# Nanobody mutations against a Nocardia TetR-like protein

The target is a TetR-like C-terminal domain-containing protein from Nocardia.

Target sequence: MLEAYARTVADRMPVPDTGSAAQDLTEFMAALYAVVHHPLRMESLRGMMAAAQLDPDFRVAFTAWTGTRRAVVADLLRRGIATGELDPGLDVDYAADLIFGPFWYRMLVDHAPLDPAQAAGHLTRLLAGLRAR

Starting nanobody, numbered sequentially along the chain: EVQLQASGGGFVQPGGSLRLSCAASGATSLAVVMGWFRQAPGKEREFVSAISRYDSNTHYYADSVKGRFTISRDNSKNTVYLQMNSLRAEDTATYYCAWEVLSRGGDLYEYWGQGTQVTVSS

A model of the two together, with the target as the first chain:
Amino acid sequence: MLEAYARTVADRMPVPDTGSAAQDLTEFMAALYAVVHHPLRMESLRGMMAAAQLDPDFRVAFTAWTGTRRAVVADLLRRGIATGELDPGLDVDYAADLIFGPFWYRMLVDHAPLDPAQAAGHLTRLLAGLRAR
Amino acid sequence: EVQLQASGGGFVQPGGSLRLSCAASGATSLAVVMGWFRQAPGKEREFVSAISRYDSNTHYYADSVKGRFTISRDNSKNTVYLQMNSLRAEDTATYYCAWEVLSRGGDLYEYWGQGTQVTVSS
């Protein structure tokens, strides 16, 4: 009997550490947008969201999974606060929502393409509003 | 953990049909996507088909099998099927099933079953 094996999907998105929160967040978001070009992965993300709405046990696991990705963004934002790149009064949770919002909106509603090239421009505009003067 | 057992392979003449099954045991309630892959001797493993656990209208096929193969599932039996019709010699391969399963700890795992051999020959 051959043994089954498993690996985590989360280890496919390494955390950037370029010395700039803006650059790190841009790289994170570009990598996130790029995984949707894999048809199996794209359908998996849609399926997880649908299951989470209908199945309470699945929703617990889904919340934990999305939480691991939010934690990466939150850490990058906090690093930017610590270096003075971002406003020390920044609401990290609100900023994370603004970073992930367009991804899920386009993924689920499918009203516009999810384009990795646009992720950098979105993040640039968002971060310009969050930067310390 | 999830354990997968693929079965239903065999010898068949060109133009014939086979139905593969992939039965899962363990923590299957958090499965997300289930799929089939194949590997011919000396070749790399290639994608064949996939189906969503929860979105019943979501399935995907490699171009080489589209129109001939049909993926389906029976969640009450924790089983995914691949109906293979109009089989050709180039479909000869070991067929593997794979499931993506979400953990309660927030990780997404890929589990793989043992292969089942499909041989299409005159």

All structures and outcomes here are computed predictions, with no experimental testing behind them.

## CDR1 and CDR2

Q: Is S29R an upgrade over the starting nanobody?

A: No, it is a predicted sideways move. S29 has no steady partner, whereas arginine forms salt bridges with target D55 and D57. Binder E110 loses its bridge to target R41, which may cancel the gain. The starting design remains the parent sequence.

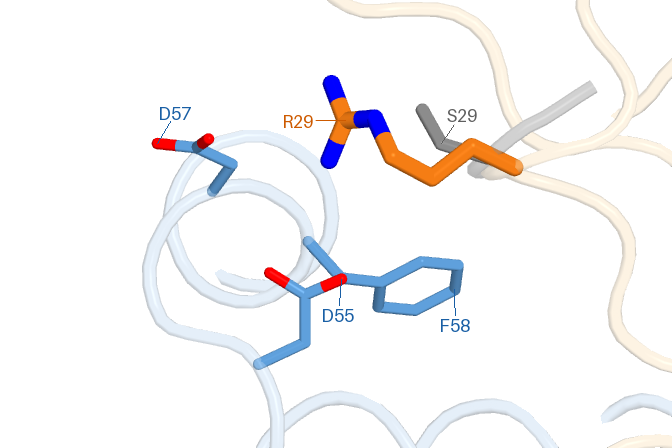
S29R beside target D55, D57 and F58, with the old side chain gray, the new one orange and target residues blue. These views use one predicted model apiece and draw its polar contacts as dashes; the text follows the consensus of the predictions, so the two can differ.

Q: Does L30I weaken binding?

A: Yes, it is predicted to. L30 in CDR1 rests against target F58, but the isoleucine variant cannot be placed reliably. The side chains are equal in size, so branching nearer the backbone may spoil the fit. Leucine stays.

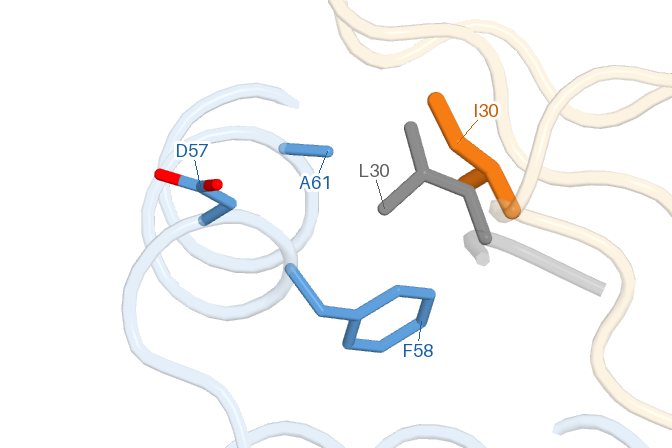
L30I with target D57, F58 and A61.

Q: How should Y54L affect complex formation?

A: It is predicted to have little effect. In CDR2, leucine keeps tyrosine's contacts with target A51 and F58 and adds G47, but gives up a hydrogen bond to target D55. That bond appears dispensable or compensated. The mutation is not kept.

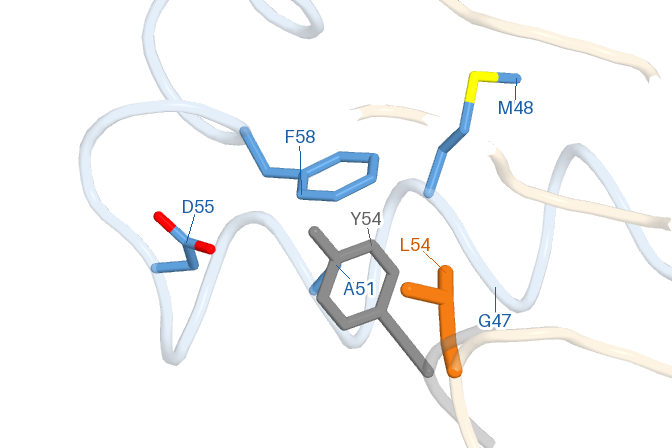
Y54L with target G47, A51, D55 and F58.

## CDR3 and its neighbouring loops

Q: Does S103P strengthen or weaken the complex?

A: It weakens the modelled complex. S103 only grazes target A61, yet proline leaves no dependable binding arrangement. Its ring may restrict the CDR3 backbone beside binder L102, which sits among hydrophobic target residues. Serine stays.

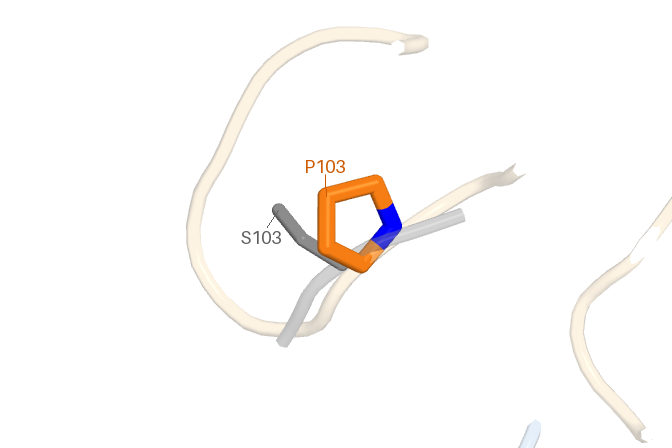
S103P, with no target residue close enough to be drawn.

Q: What verdict does Y109S earn?

A: Favourable; predicted binding goes up. Y109 lies against target A6, R7 and T8, while serine makes no lasting contact. The nanobody shifts, and its Y54 trades target A51 for G47 and M48. Removing the bulky ring may allow better seating overall. This variant becomes the parent sequence.

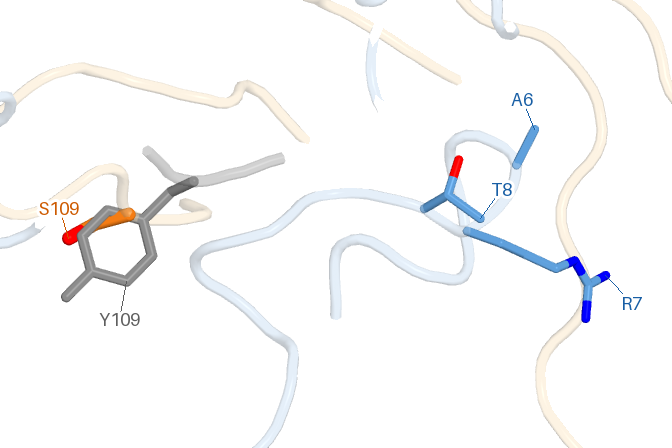
Y109S with target A6, R7 and T8.

Q: Where does the variant with L30A, V32T and L108I stand relative to the parent sequence?

A: Behind it in predicted binding. A30 still meets target F58, and T32 keeps target M48 but loses S44. I108 settles against target W65, which leucine only brushed. A smaller hydrophobic surface on CDR1 may be the cost, though no mutation is isolated. None is kept.

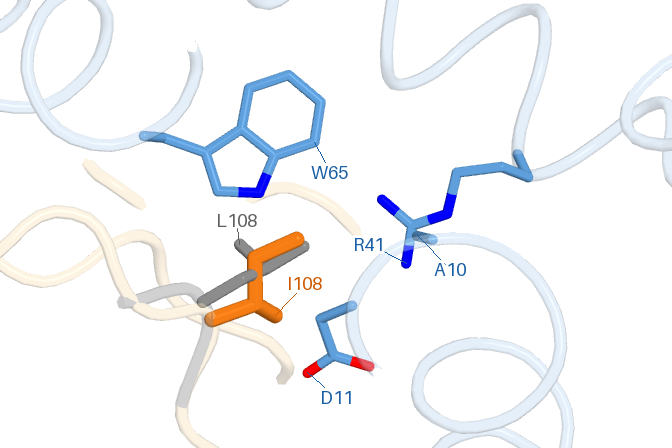
L108I with target A10, D11, R41 and W65.

Q: Is G106F an upgrade over the parent sequence?

A: No, it is a large predicted downgrade. G106 skims target A61, A64, W65 and T68, and the variant finds no convincing fit. The loop may lack room for a ring or need glycine's backbone freedom. Glycine stays.

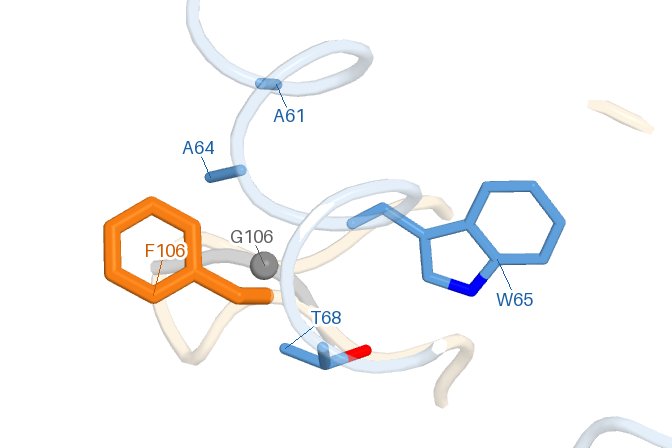
G106F with target A61, A64, W65 and T68.

Q: Does S103G weaken binding?

A: No, predicted binding looks unaffected. Glycine, like serine, hardly reaches target A61. This suggests that proline's earlier penalty comes from its ring rather than from losing the hydroxyl. The parent sequence is unchanged.

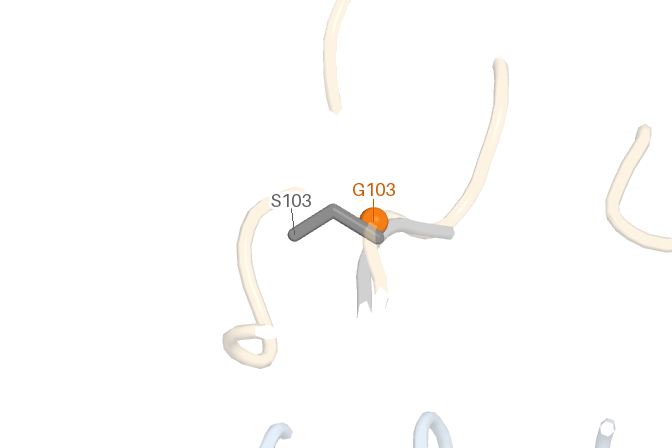
S103G, with no target residue near enough to show.

Q: How should S29Y, S52W and G105I together affect complex formation?

A: It is predicted to be strongly disfavoured. The original residues lightly touch target F58, L40 and A64, respectively, and the variant has no reliable placement. All three mutations add bulk, so crowding is plausible, but the blame cannot be divided. All are dropped.

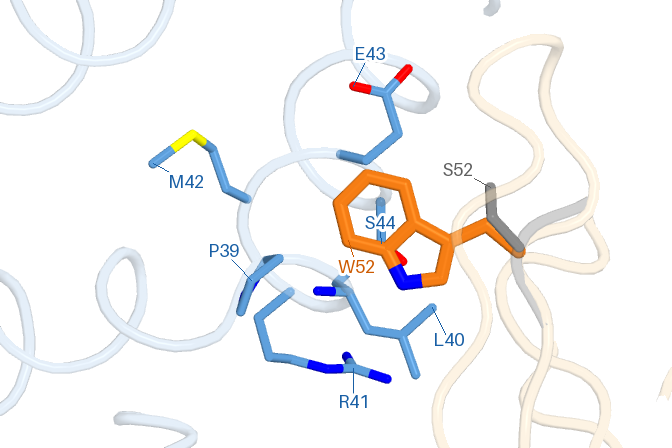
S52W laid onto the earlier design's pose, with target P39, L40, E43 and S44.

Q: Does E100R strengthen or weaken the complex?

A: It is expected to weaken it. E100 in CDR3 forms a salt bridge with target R41. Arginine pairs with target D11 instead, and the nanobody moves. The new bridge apparently fails to make up for reversing the charge near target R41. Glutamate stays.

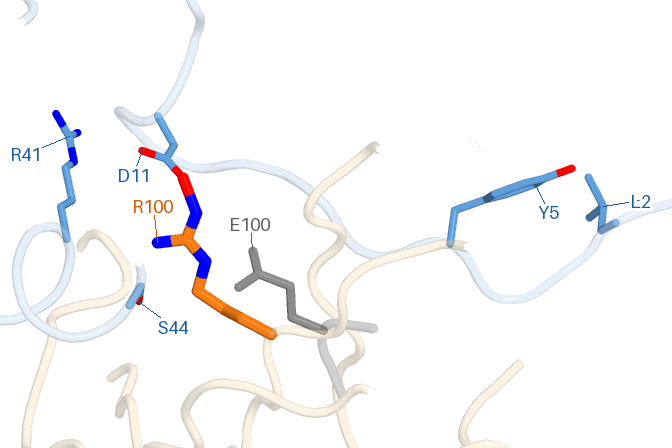
E100R with target D11, R41 and S44.

## The hydrophobic patch around target F58

Q: What verdict do L30V, L102T and L108F earn together?

A: Very unfavourable; predicted binding falls sharply. In the parent sequence, L30 meets target F58, L102 nestles among target M48, F58, A61, F62 and W65, and L108 makes only glancing contacts. The variant's position is uncertain. Small, polar threonine may suit this patch poorly, though the other mutations could contribute. The leucines stay.

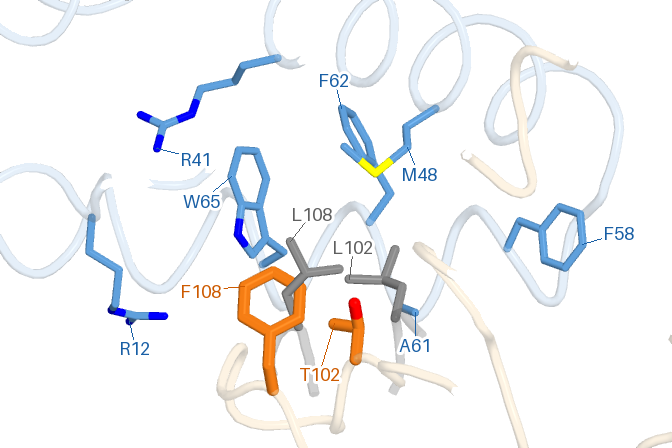
L102T and L108F with target R41, M48, F58, F62 and W65.

Q: Where does the variant with L30F, A50L and L102Q stand?

A: Far behind the parent sequence in predicted binding, with no trustworthy placement. It enlarges L30 beside target F58 and A50 near target L40, and replaces hydrophobic L102 with a polar amide. Either crowding or burying a polar group could explain the loss. The variant is discarded.

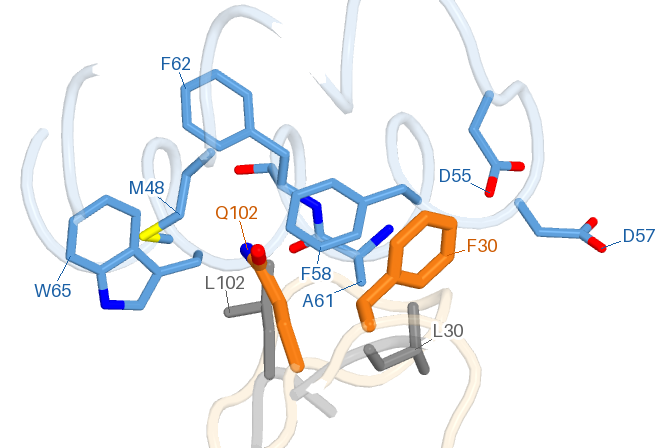
L102Q and L30F laid onto the earlier design's pose, with target M48, F58, F62 and W65.

## Charged positions in CDR3

Q: Is R104L an upgrade for binding?

A: No, it is a predicted downgrade. R104 forms a salt bridge with target D57, whereas leucine leans on target A61. That small nonpolar contact seems a poor substitute for the charge pair. Arginine stays.

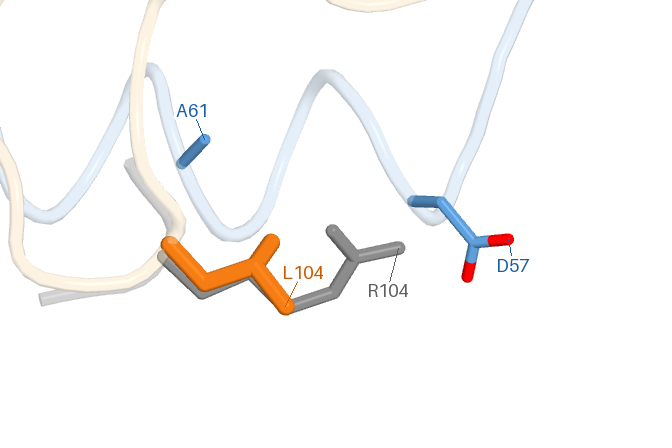
R104L with target D57 and A61.

Q: Does E110R weaken binding?

A: No, it is predicted to strengthen it. In the parent sequence, E110 rests on target M1. Arginine hydrogen-bonds to the backbone of target Y5 and A6 and lies against V9. These gains seem to outweigh its closeness to positively charged target R41. E110R joins Y109S in the parent sequence.

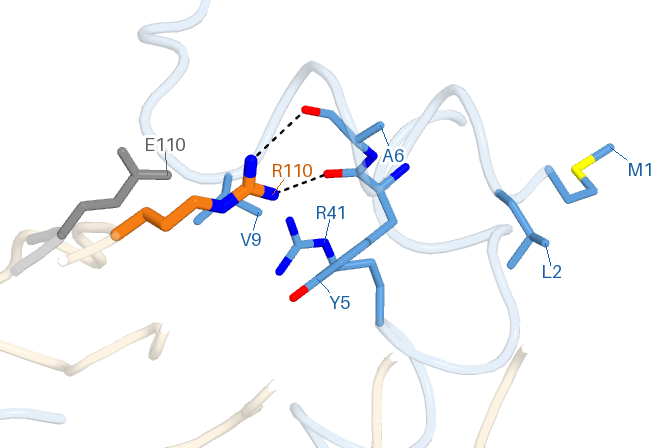
E110R with target M1, Y5, A6, V9 and R41.

## The target helix around E43 and S44

Q: How should V33A, Y54Q and T58K together affect complex formation?

A: It is predicted to be favoured. Binder position 33 moves from target Y5 and L40 to E43 and S44. Q54 keeps target A51 but loses G47, M48 and F58. K58 only brushes target E43, where threonine lay against both L40 and E43.

The nanobody resettles, bringing its V32 onto target G47 and F58 and its L30 onto target D57. This repositioning may explain the gain, but no single mutation can take the credit. All three enter the parent sequence.

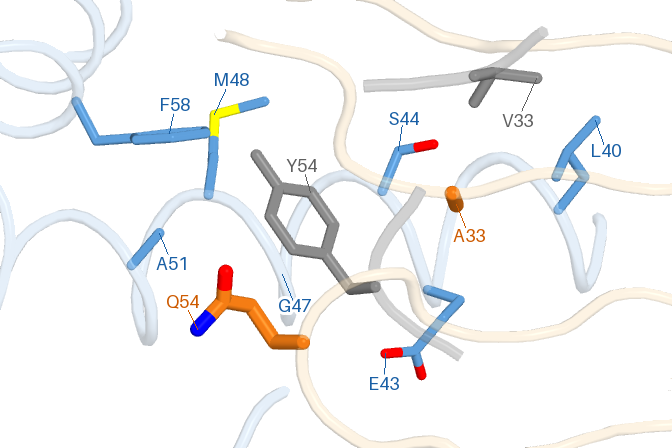
Y54Q and V33A with target L40, E43, S44, A51 and F58.

Q: Do G35N, S52G and L108M together strengthen or weaken the complex?

A: They greatly weaken the modelled complex, leaving its geometry unresolved. Beforehand, G35 just reaches target L40 and S52 hydrogen-bonds to target E43. L108 contacts target D11, S44 and M48, and its backbone bonds to that of target A10. Crowding at 35, the lost hydroxyl or altered packing at 108 could each matter. None is kept.

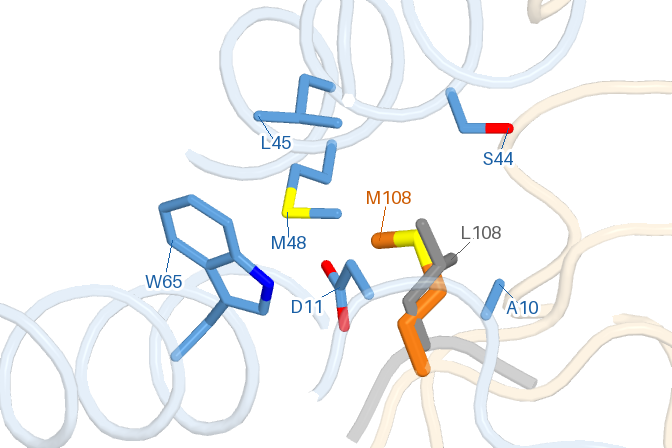
L108M laid onto the earlier design's pose, with target A10, D11, S44 and M48.

## The whole interface

The best design carries V33A, Y54Q, T58K, Y109S and E110R. It is predicted to bind far better than the start, with moderate confidence in the modelled interface.

Final sequence: EVQLQASGGGFVQPGGSLRLSCAASGATSLAVAMGWFRQAPGKEREFVSAISRQDSNKHYYADSVKGRFTISRDNSKNTVYLQMNSLRAEDTATYYCAWEVLSRGGDLSRYWGQGTQVTVSS

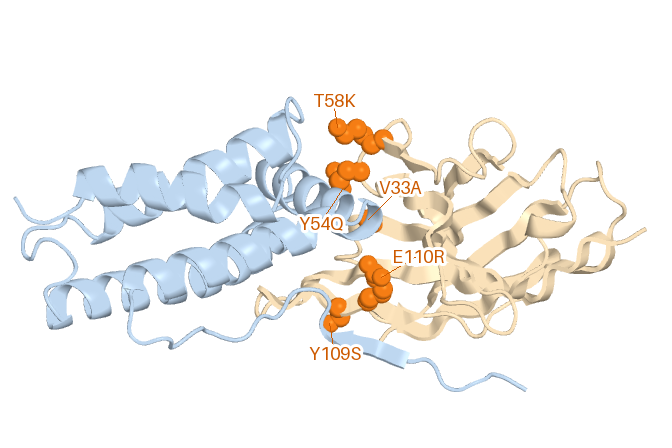
The final complex, with the target pale blue, the binder pale orange and side chains that differ from the start as orange spheres.

The predictions favour a binder that covers target M48, F58 and A61 with aliphatic side chains: L30, V32, L102 and L108. Of these, only L30 is tested alone, and even isoleucine is a worse substitute.

Around that patch, they favour an acidic residue at binder position 100 near target R41 and S44, arginine at 104 for target D57, and arginine at 110 beside the target's N-terminal strand. In the final model, binder residues 108, 110 and 112 form backbone hydrogen bonds along that segment, while binder S52 and Y60 hydrogen-bond to target E43. Small serine is preferred over tyrosine at binder position 109, and A33, Q54 and K58 are favoured as a set.

The predictions argue against proline at binder position 103, a bulky ring at 106, charge reversal at 100 and charge loss at 104. Less certainly, since the evidence comes from combined mutations, they also discourage polar residues at 102 and replacing S52.